# Designing a minibinder for an aromatic loop on transcription initiation factor IIB

A loop rich in aromatic residues poses a mixed chemical problem. Its rings favor nonpolar cover, but its backbone needs hydrogen-bond partners once water is pushed aside. That was the task at this site on arthropod transcription initiation factor IIB. All structures and binding outcomes here were computed rather than measured.

Target sequence: MLARIWYIRPKGSRFCSNLGLPTSVQKGAAYIARKAVELDILPGRSPISVAAAAIYMASQASKHKKSQKEIADVVGVADLTIRQSYRLMLPRAWQLFPFNFKFFTPIKDLPLL

Starting binder: MLERLQRKQERIWRRMQEPGPDAAALREILRLIRRFMREVRRAMRARAVTRAEGEELLRGGRNMREMVELQLEHVLRQAANQ

Co-folded model of the target and the binder:
């Protein structure tokens, strides 16, 4: 469901566009969201919450860092929603990123919200 | 040559996605990543791939190495607590 929303609906790409995130970060975020669903690490979380947390994680690993508030405002979710989902994803980040992602900030240095 | 190296990288990545790797499996994957990266560097020196192609492959190799090293550290820490 989440992966279909991200790839089929134009709103997913508009979130990243509205945040000024390049296509490479957008693709990374989409991959992270899909992997989080496949690994079932966010049971019961809404698809939009997973997408927002994935955008946050990809953004923070890139040169184009966006805050939880910036993402929350664009996506229409609460800051807390992003934080809660992100905290569940972070220990599994080694399985969530595509291997060809352009890391500016290594996984080990990602924020510990 | 590029395609052969890309397939090797994808096979290693597939190995990393297998469920529940123990320390031995992670060490073997790490060995494969290191060998892959040496092969990429040789291909770059021999001009069998372009510099841009080799740099892209090496980035993927470094990313995979970091990922496996983090997970290996985690697995070893858990074993030490048992």
């Amino acid at each position: 469901m989440l992966a279909r929303i991200w790839y089929i609906r134009p709103k997913g790409s508009r979130f990243c566009s509205n945040l000024g995130l390049p296509t490479s970060v957008q693709k990374g975020a989409a991959y992270i969201a899909r992997k989080a669903v496949e690994l079932d690490i966010l049971p019961g979380r809404s698809p939009i919450s997973v997408a927002a947390a994935a955008i946050y994680m990809a953004s923070q690993a890139s040169k184009h860092k966006k805050s939880q508030k910036e993402i929350a405002d664009v996506v229409g979710v609460a800051d807390l929603t992003i934080r809660q989902s992100y905290r569940l994803m972070l220990p599994r980040a080694w399985q969530l990123f595509p291997f060809n992602f352009k890391f500016f900030t290594p996984i080990k240095d990602l924020p510990l919200l | 040559m590029l395609e052969r190296l890309q397939r090797k990288q994808e096979r290693i990545w597939r190995r990393m996605q297998e469920p529940g790797p123990d320390a031995a499996a992670l060490r073997e994957i790490l060995r494969l990543i290191r060998r892959f990266m040496r092969e990429v560097r040789r291909a770059m020196r021999a001009r069998a791939v372009t510099r841009a192609e080799g740099e892209e492959l090496l980035r993927g190799g470094r990313n995979m190495r970091e990922m496996v090293e983090l997970q290996l550290e985690h697995v070893l820490r858990q074993a030490a607590n048992q």

In the starting model, binder residues Q9 and W13 on helix 1 and N63 and M64 on helix 3 surrounded target F99. Further along helix 3, M67 lay against target W94, F97, F103 and I107. Each design was made from the best sequence so far, called the template, and compared with it.

## 1. Q17Y and G60I

With Q17Y and G60I applied, predicted binding was greatly reduced. On helix 1, Y17 traded glutamine's hydrogen bond to target K35 for contact with target Q95. On helix 3, I60 pressed against target F99 and N100, where glycine had only grazed F99. Binder Q9 and N63 lost their packing against that ring, so crowding may have contributed, although neither change was tested alone.

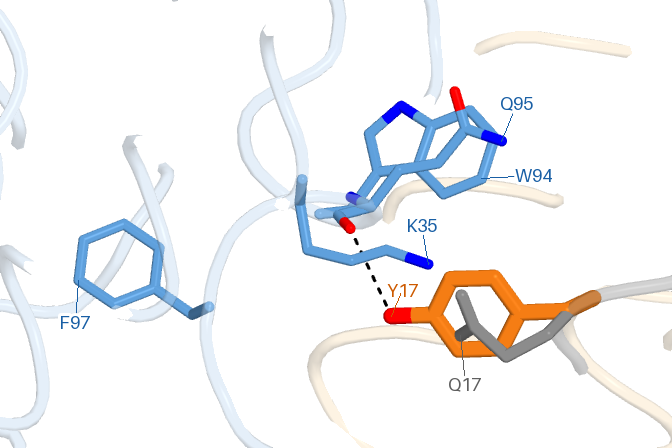
Q17Y beside target K35, W94 and Q95, with the old side chain gray, the new one orange and target residues blue. Here and below, any dashes link polar atoms that lie close in one sampled model; the description keeps to bonds found in a majority of the models.

## 2. R59N and Q71M

Against the target, R59N and Q71M made for a better predicted binder. On helix 3, R59 had held a positive charge near target K102. Neutral N59 removed that likely repulsion and hydrogen-bonded to the backbone of target F101, while binder E56 gained a salt bridge to K102. M71 still touched target W94 but lost glutamine's hydrogen bond. Both changes entered the template.

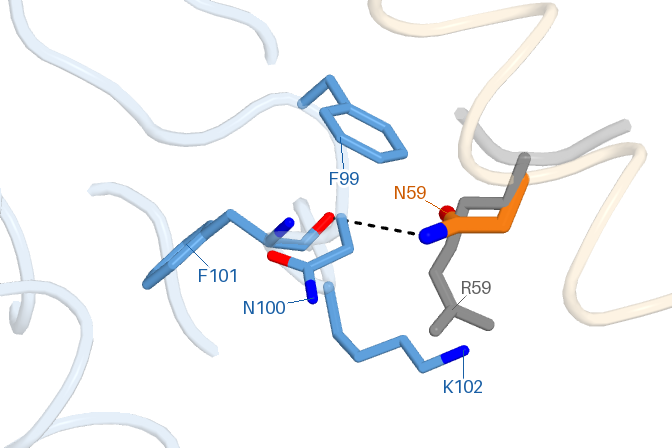
R59N beside target F99, N100, F101 and K102.

## 3. Q9I and N63Y

As for Q9I and N63Y, the binder ended up binding far worse in the prediction, with no reliable placement on the target. Both original residues had touched target F99, and N63 had hydrogen-bonded to the backbone of F99 and F101. A bulky tyrosine probably could not reproduce that close approach, though Q9I may share the blame.

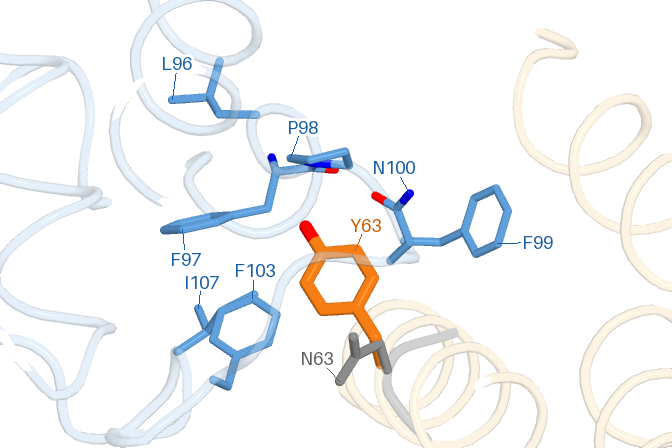
N63Y laid onto the template's pose, near target F97, F99 and F103.

## 4. M67L

With M67L applied, modelled binding fell sharply, and the binder's position became uncertain. In the template, M67 had reached target F97, F103 and I107. Leucine is also hydrophobic, but it is shorter and branched, which suggests that this patch was sensitive to reach and shape.

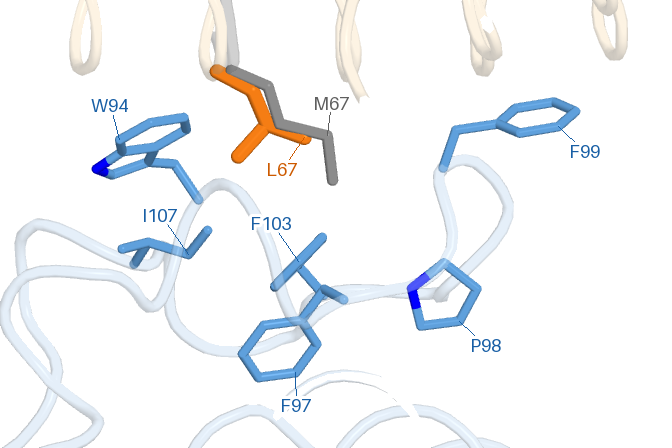
M67L among target W94, F97, F103 and I107.

## 5. Q17D, E56K and N59T

Together, Q17D, E56K and N59T made for a much poorer predicted binder, without a dependable pose. Q17 had only brushed target K35, but E56 had paired with target K102 and N59 with the F101 backbone. Reversing the charge at 56 plausibly brought repulsion, and threonine may have been too short to replace asparagine.

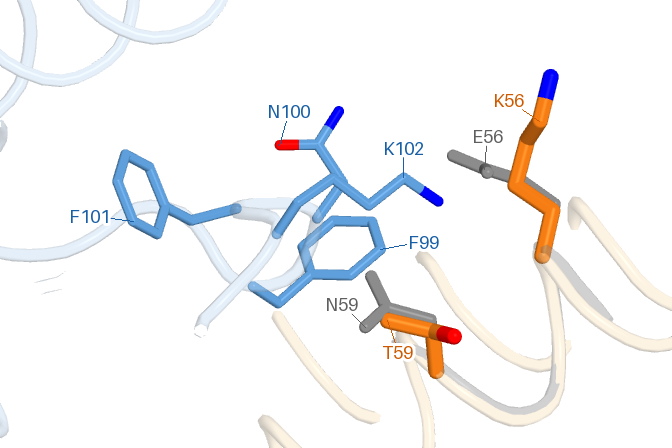
E56K and N59T laid onto the template's pose, near target F101 and K102.

## 6. N63I

As for N63I, the binder was predicted to bind far worse, and no clear docking emerged. Isoleucine's side chain cannot make the hydrogen bonds that N63 had offered the backbone of target F99 and F101. Even beside aromatic rings, this position apparently needed a polar group.

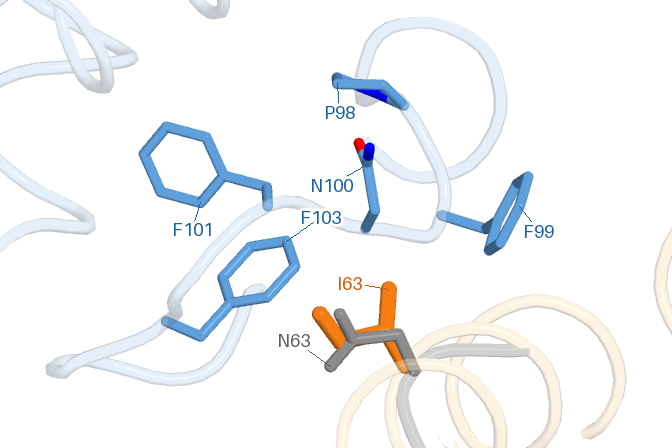
N63I overlaid on the template's pose, with target F99, F101 and F103.

## 7. G60F, M71V and H74V

With G60F, M71V and H74V applied, expected binding dropped steeply, leaving the pose unresolved. G60 had skimmed target F99, while M71 had rested on target W94 and H74 had just reached it. Phenylalanine may have crowded the loop, and the short valines may have left W94 uncovered.

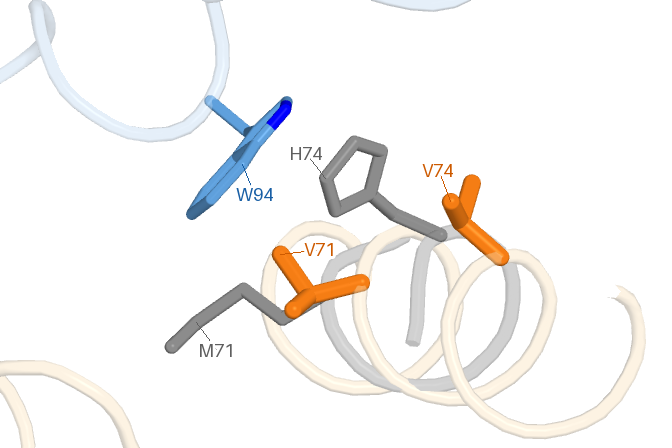
H74V and M71V laid onto the template's pose, beside target W94.

## 8. G60L and N63I

Against the target, G60L and N63I made for a far weaker modelled binder with no trustworthy placement. Leucine added bulk near target F99, and isoleucine again removed the amide that bonded to the loop backbone. Since N63I had fared badly alone, this design said little about G60L.

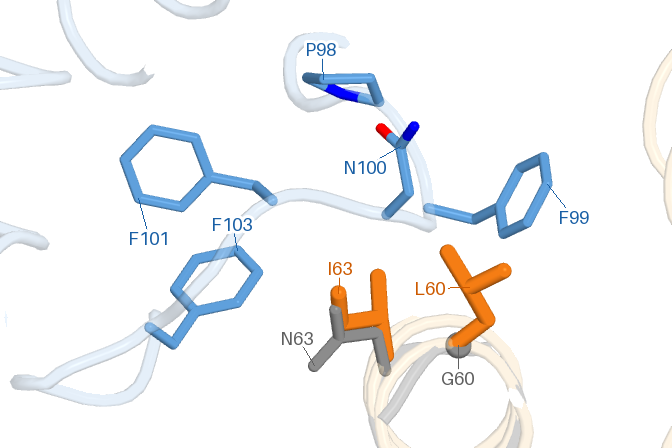
N63I and G60L overlaid on the template's pose, near target F99, N100 and F101.

## 9. E56V and G60A

As for E56V and G60A, predicted binding ended up about the same, and the template was kept. V56 gave up the salt bridge to target K102, while A60 settled against target F99. Binder E66 gained a hydrogen bond to the backbone of target K108, but M64 lost its packing with target F99, and M67 with F103 and I107. Gains and losses may have cancelled.

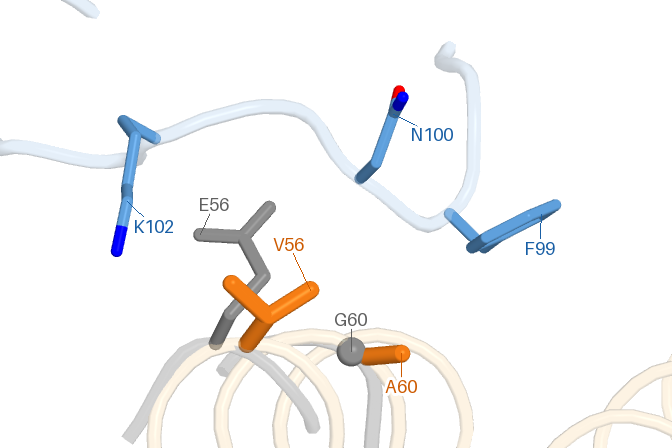
G60A and E56V beside target F99, N100 and K102.

## 10. M64Q, E66V and M71I

With M64Q, E66V and M71I applied, computed binding was much weaker and the pose unreliable. M64 had covered target F99, M71 had contacted target W94, and E66 had skirted target P106, I107 and K108. Polar glutamine may have suited F99 poorly, and the beta-branched valine and isoleucine may have destabilized helix 3.

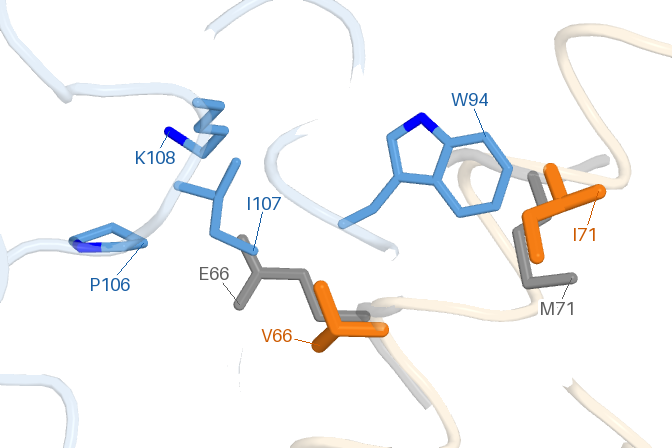
M71I and E66V with target W94, P106, I107 and K108.

## 11. M71Q

M71Q made for a better predicted binder and was carried forward. Both side chains lay against target W94, so the contacts did not explain the gain. The reversal left R59N as the only difference from the start, which assigned the improvement in design 2 to that change.

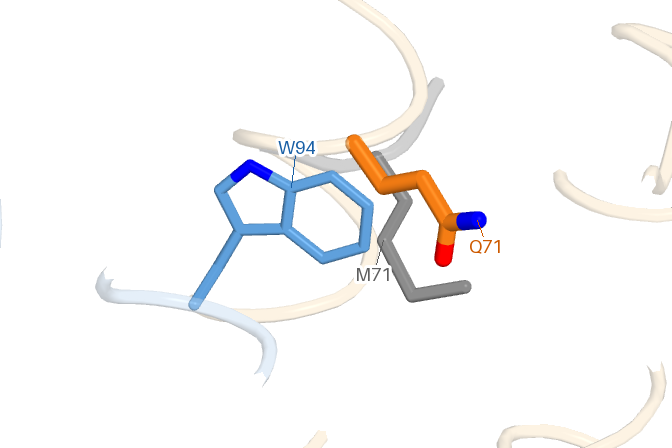
M71Q beside target W94.

## 12. Q9Y, E56G and N63S

As for Q9Y, E56G and N63S, the binder came out far worse in the prediction and could not be placed reliably. The changes enlarged a neighbor of target F99, removed the partner of target K102 and shortened the side chain at 63. Serine is polar, but it may not have spanned the backbone of target F99 and F101.

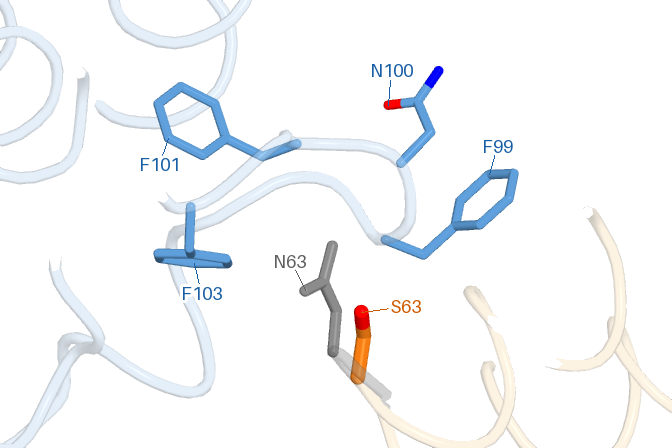
N63S near target F99, F101 and F103.

## 13. L26A, M67F and E73A

With L26A, M67F and E73A applied, predicted binding was enhanced, and all three joined the template. F67 met the same target residues as methionine had: W94, F97, F103 and I107. Binder Q71 also gained hydrogen bonds to target W94 and Q95.

A rigid ring plausibly fitted this aromatic patch well. Binder positions 26 (helix 2) and 73 (helix 3) had no consistent target contact before or after, but the alanines could have affected the fold, so F67 cannot take sole credit.

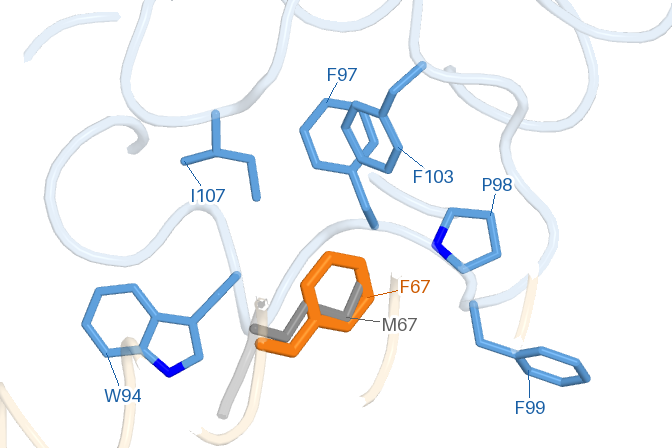
M67F among target W94, F97, F103 and I107.

## 14. E66D

Against the target, E66D made for a much worse predicted binder, lacking a clear pose. E66 had only glancing contact with target P106, I107 and K108, which did not explain so large a loss. Aspartate keeps the charge but is a poorer helix former, one possible cause.

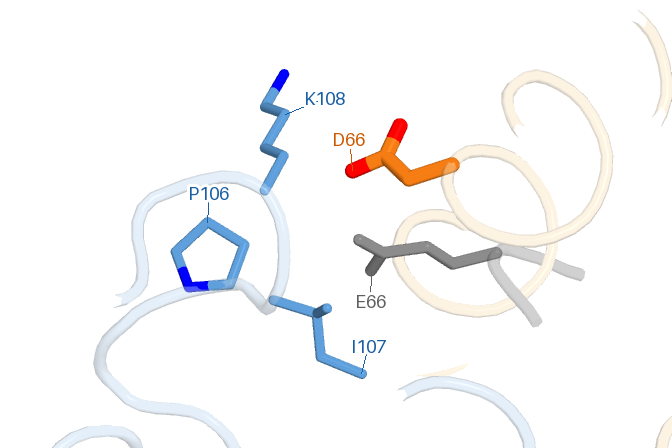
E66D near target P106, I107 and K108.

## 15. E56V, E66R and Q71S

As for E56V, E66R and Q71S, modelled binding ended up far weaker, with the docking uncertain. V56 could not pair with target K102, R66 may have repelled target K108, and S71 probably fell short of target W94 and Q95. E56V had been tolerated alongside G60A, casting more suspicion on the other two changes.

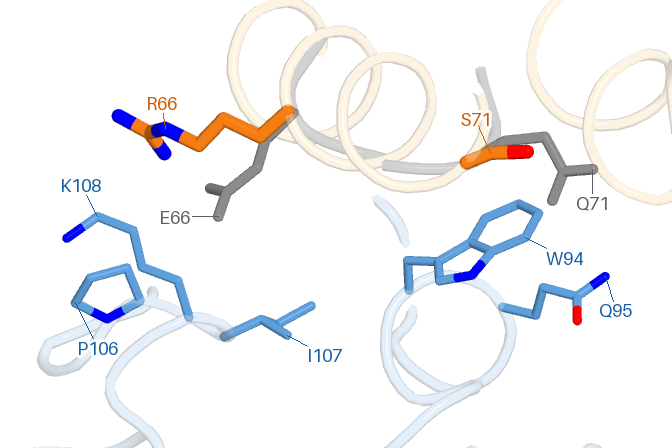
Q71S and E66R with target W94, Q95 and K108.

## 16. W13I, E56S and N59D

With W13I, E56S and N59D applied, predicted binding declined severely, and no convincing complex formed. W13 had covered target P98 and F99 with a broad ring that isoleucine lacks. The other changes removed the acid that paired with target K102 and the amide that bonded to the F101 backbone. Any of these losses could have mattered.

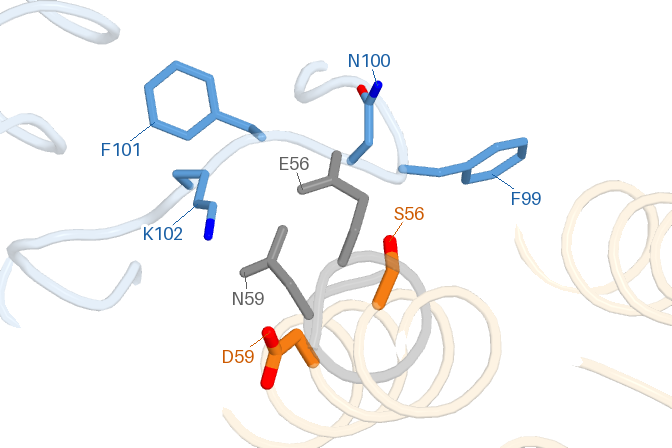
N59D and E56S beside target F101 and K102.

## 17. Q71H

Q71H made for a worse binder in the model. Histidine stayed against target W94 but lost glutamine's hydrogen bonds to W94 and Q95, and binder W13 lost its packing with target P98. The ring presumably could not position its polar atoms as the flexible amide had.

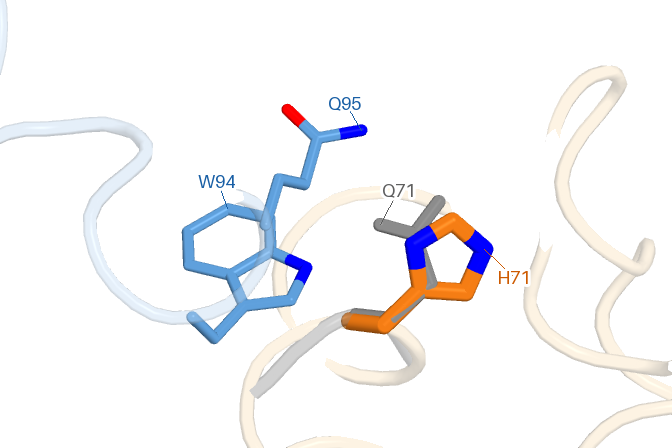
Q71H beside target W94 and Q95.

## 18. M64Y

As for M64Y, the binder was expected to bind far worse, and its placement was doubtful. Flexible M64 had fitted against target F99, where a larger, stiffer tyrosine may have lacked room. An aromatic residue on the target did not necessarily call for an aromatic partner.

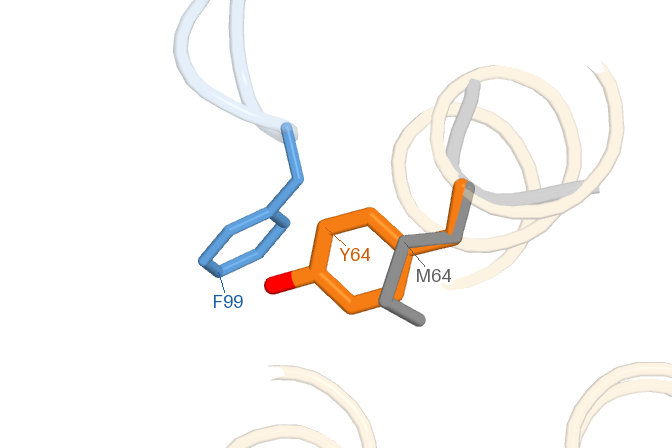
M64Y laid onto the template's pose, beside target F99.

## What this target wants from a binder

Design 13 was the best overall, with far better predicted binding than the start. It carried L26A, R59N, M67F and E73A.

Final binder: MLERLQRKQERIWRRMQEPGPDAAAAREILRLIRRFMREVRRAMRARAVTRAEGEELLNGGRNMREFVELQLAHVLRQAANQ

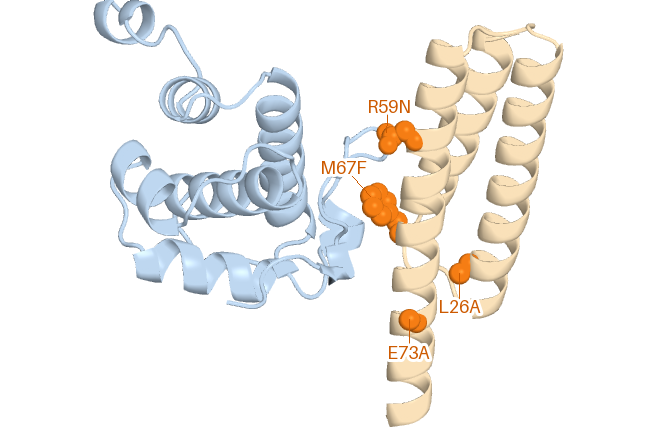
The final complex, with the target pale blue, the binder pale orange and the side chains changed from the start as orange spheres.

The predictions favored a binder that combined nonpolar cover with well-placed amides. N59 and N63 bonded to the target's loop backbone, and Q71 outperformed both methionine and histidine beside target W94. Binder Q9, W13 and M64 enclosed target F99, while F67 covered the patch of target W94, F97, F103 and I107, with L70 and H74 alongside. The bond from Q17 to target K35 was never tested alone, and the salt bridge from E56 to target K102 seemed dispensable in one pairing.

The predictions disfavored arginine at 59, isoleucine at 63, tyrosine at 64, aspartate at 66 and leucine at 67. They also leaned toward glycine or alanine at 60, although bulkier residues there were tried only in combinations. Overall, they favored keeping the loop backbone hydrogen-bonded and matching each nonpolar side chain to the shape of its site.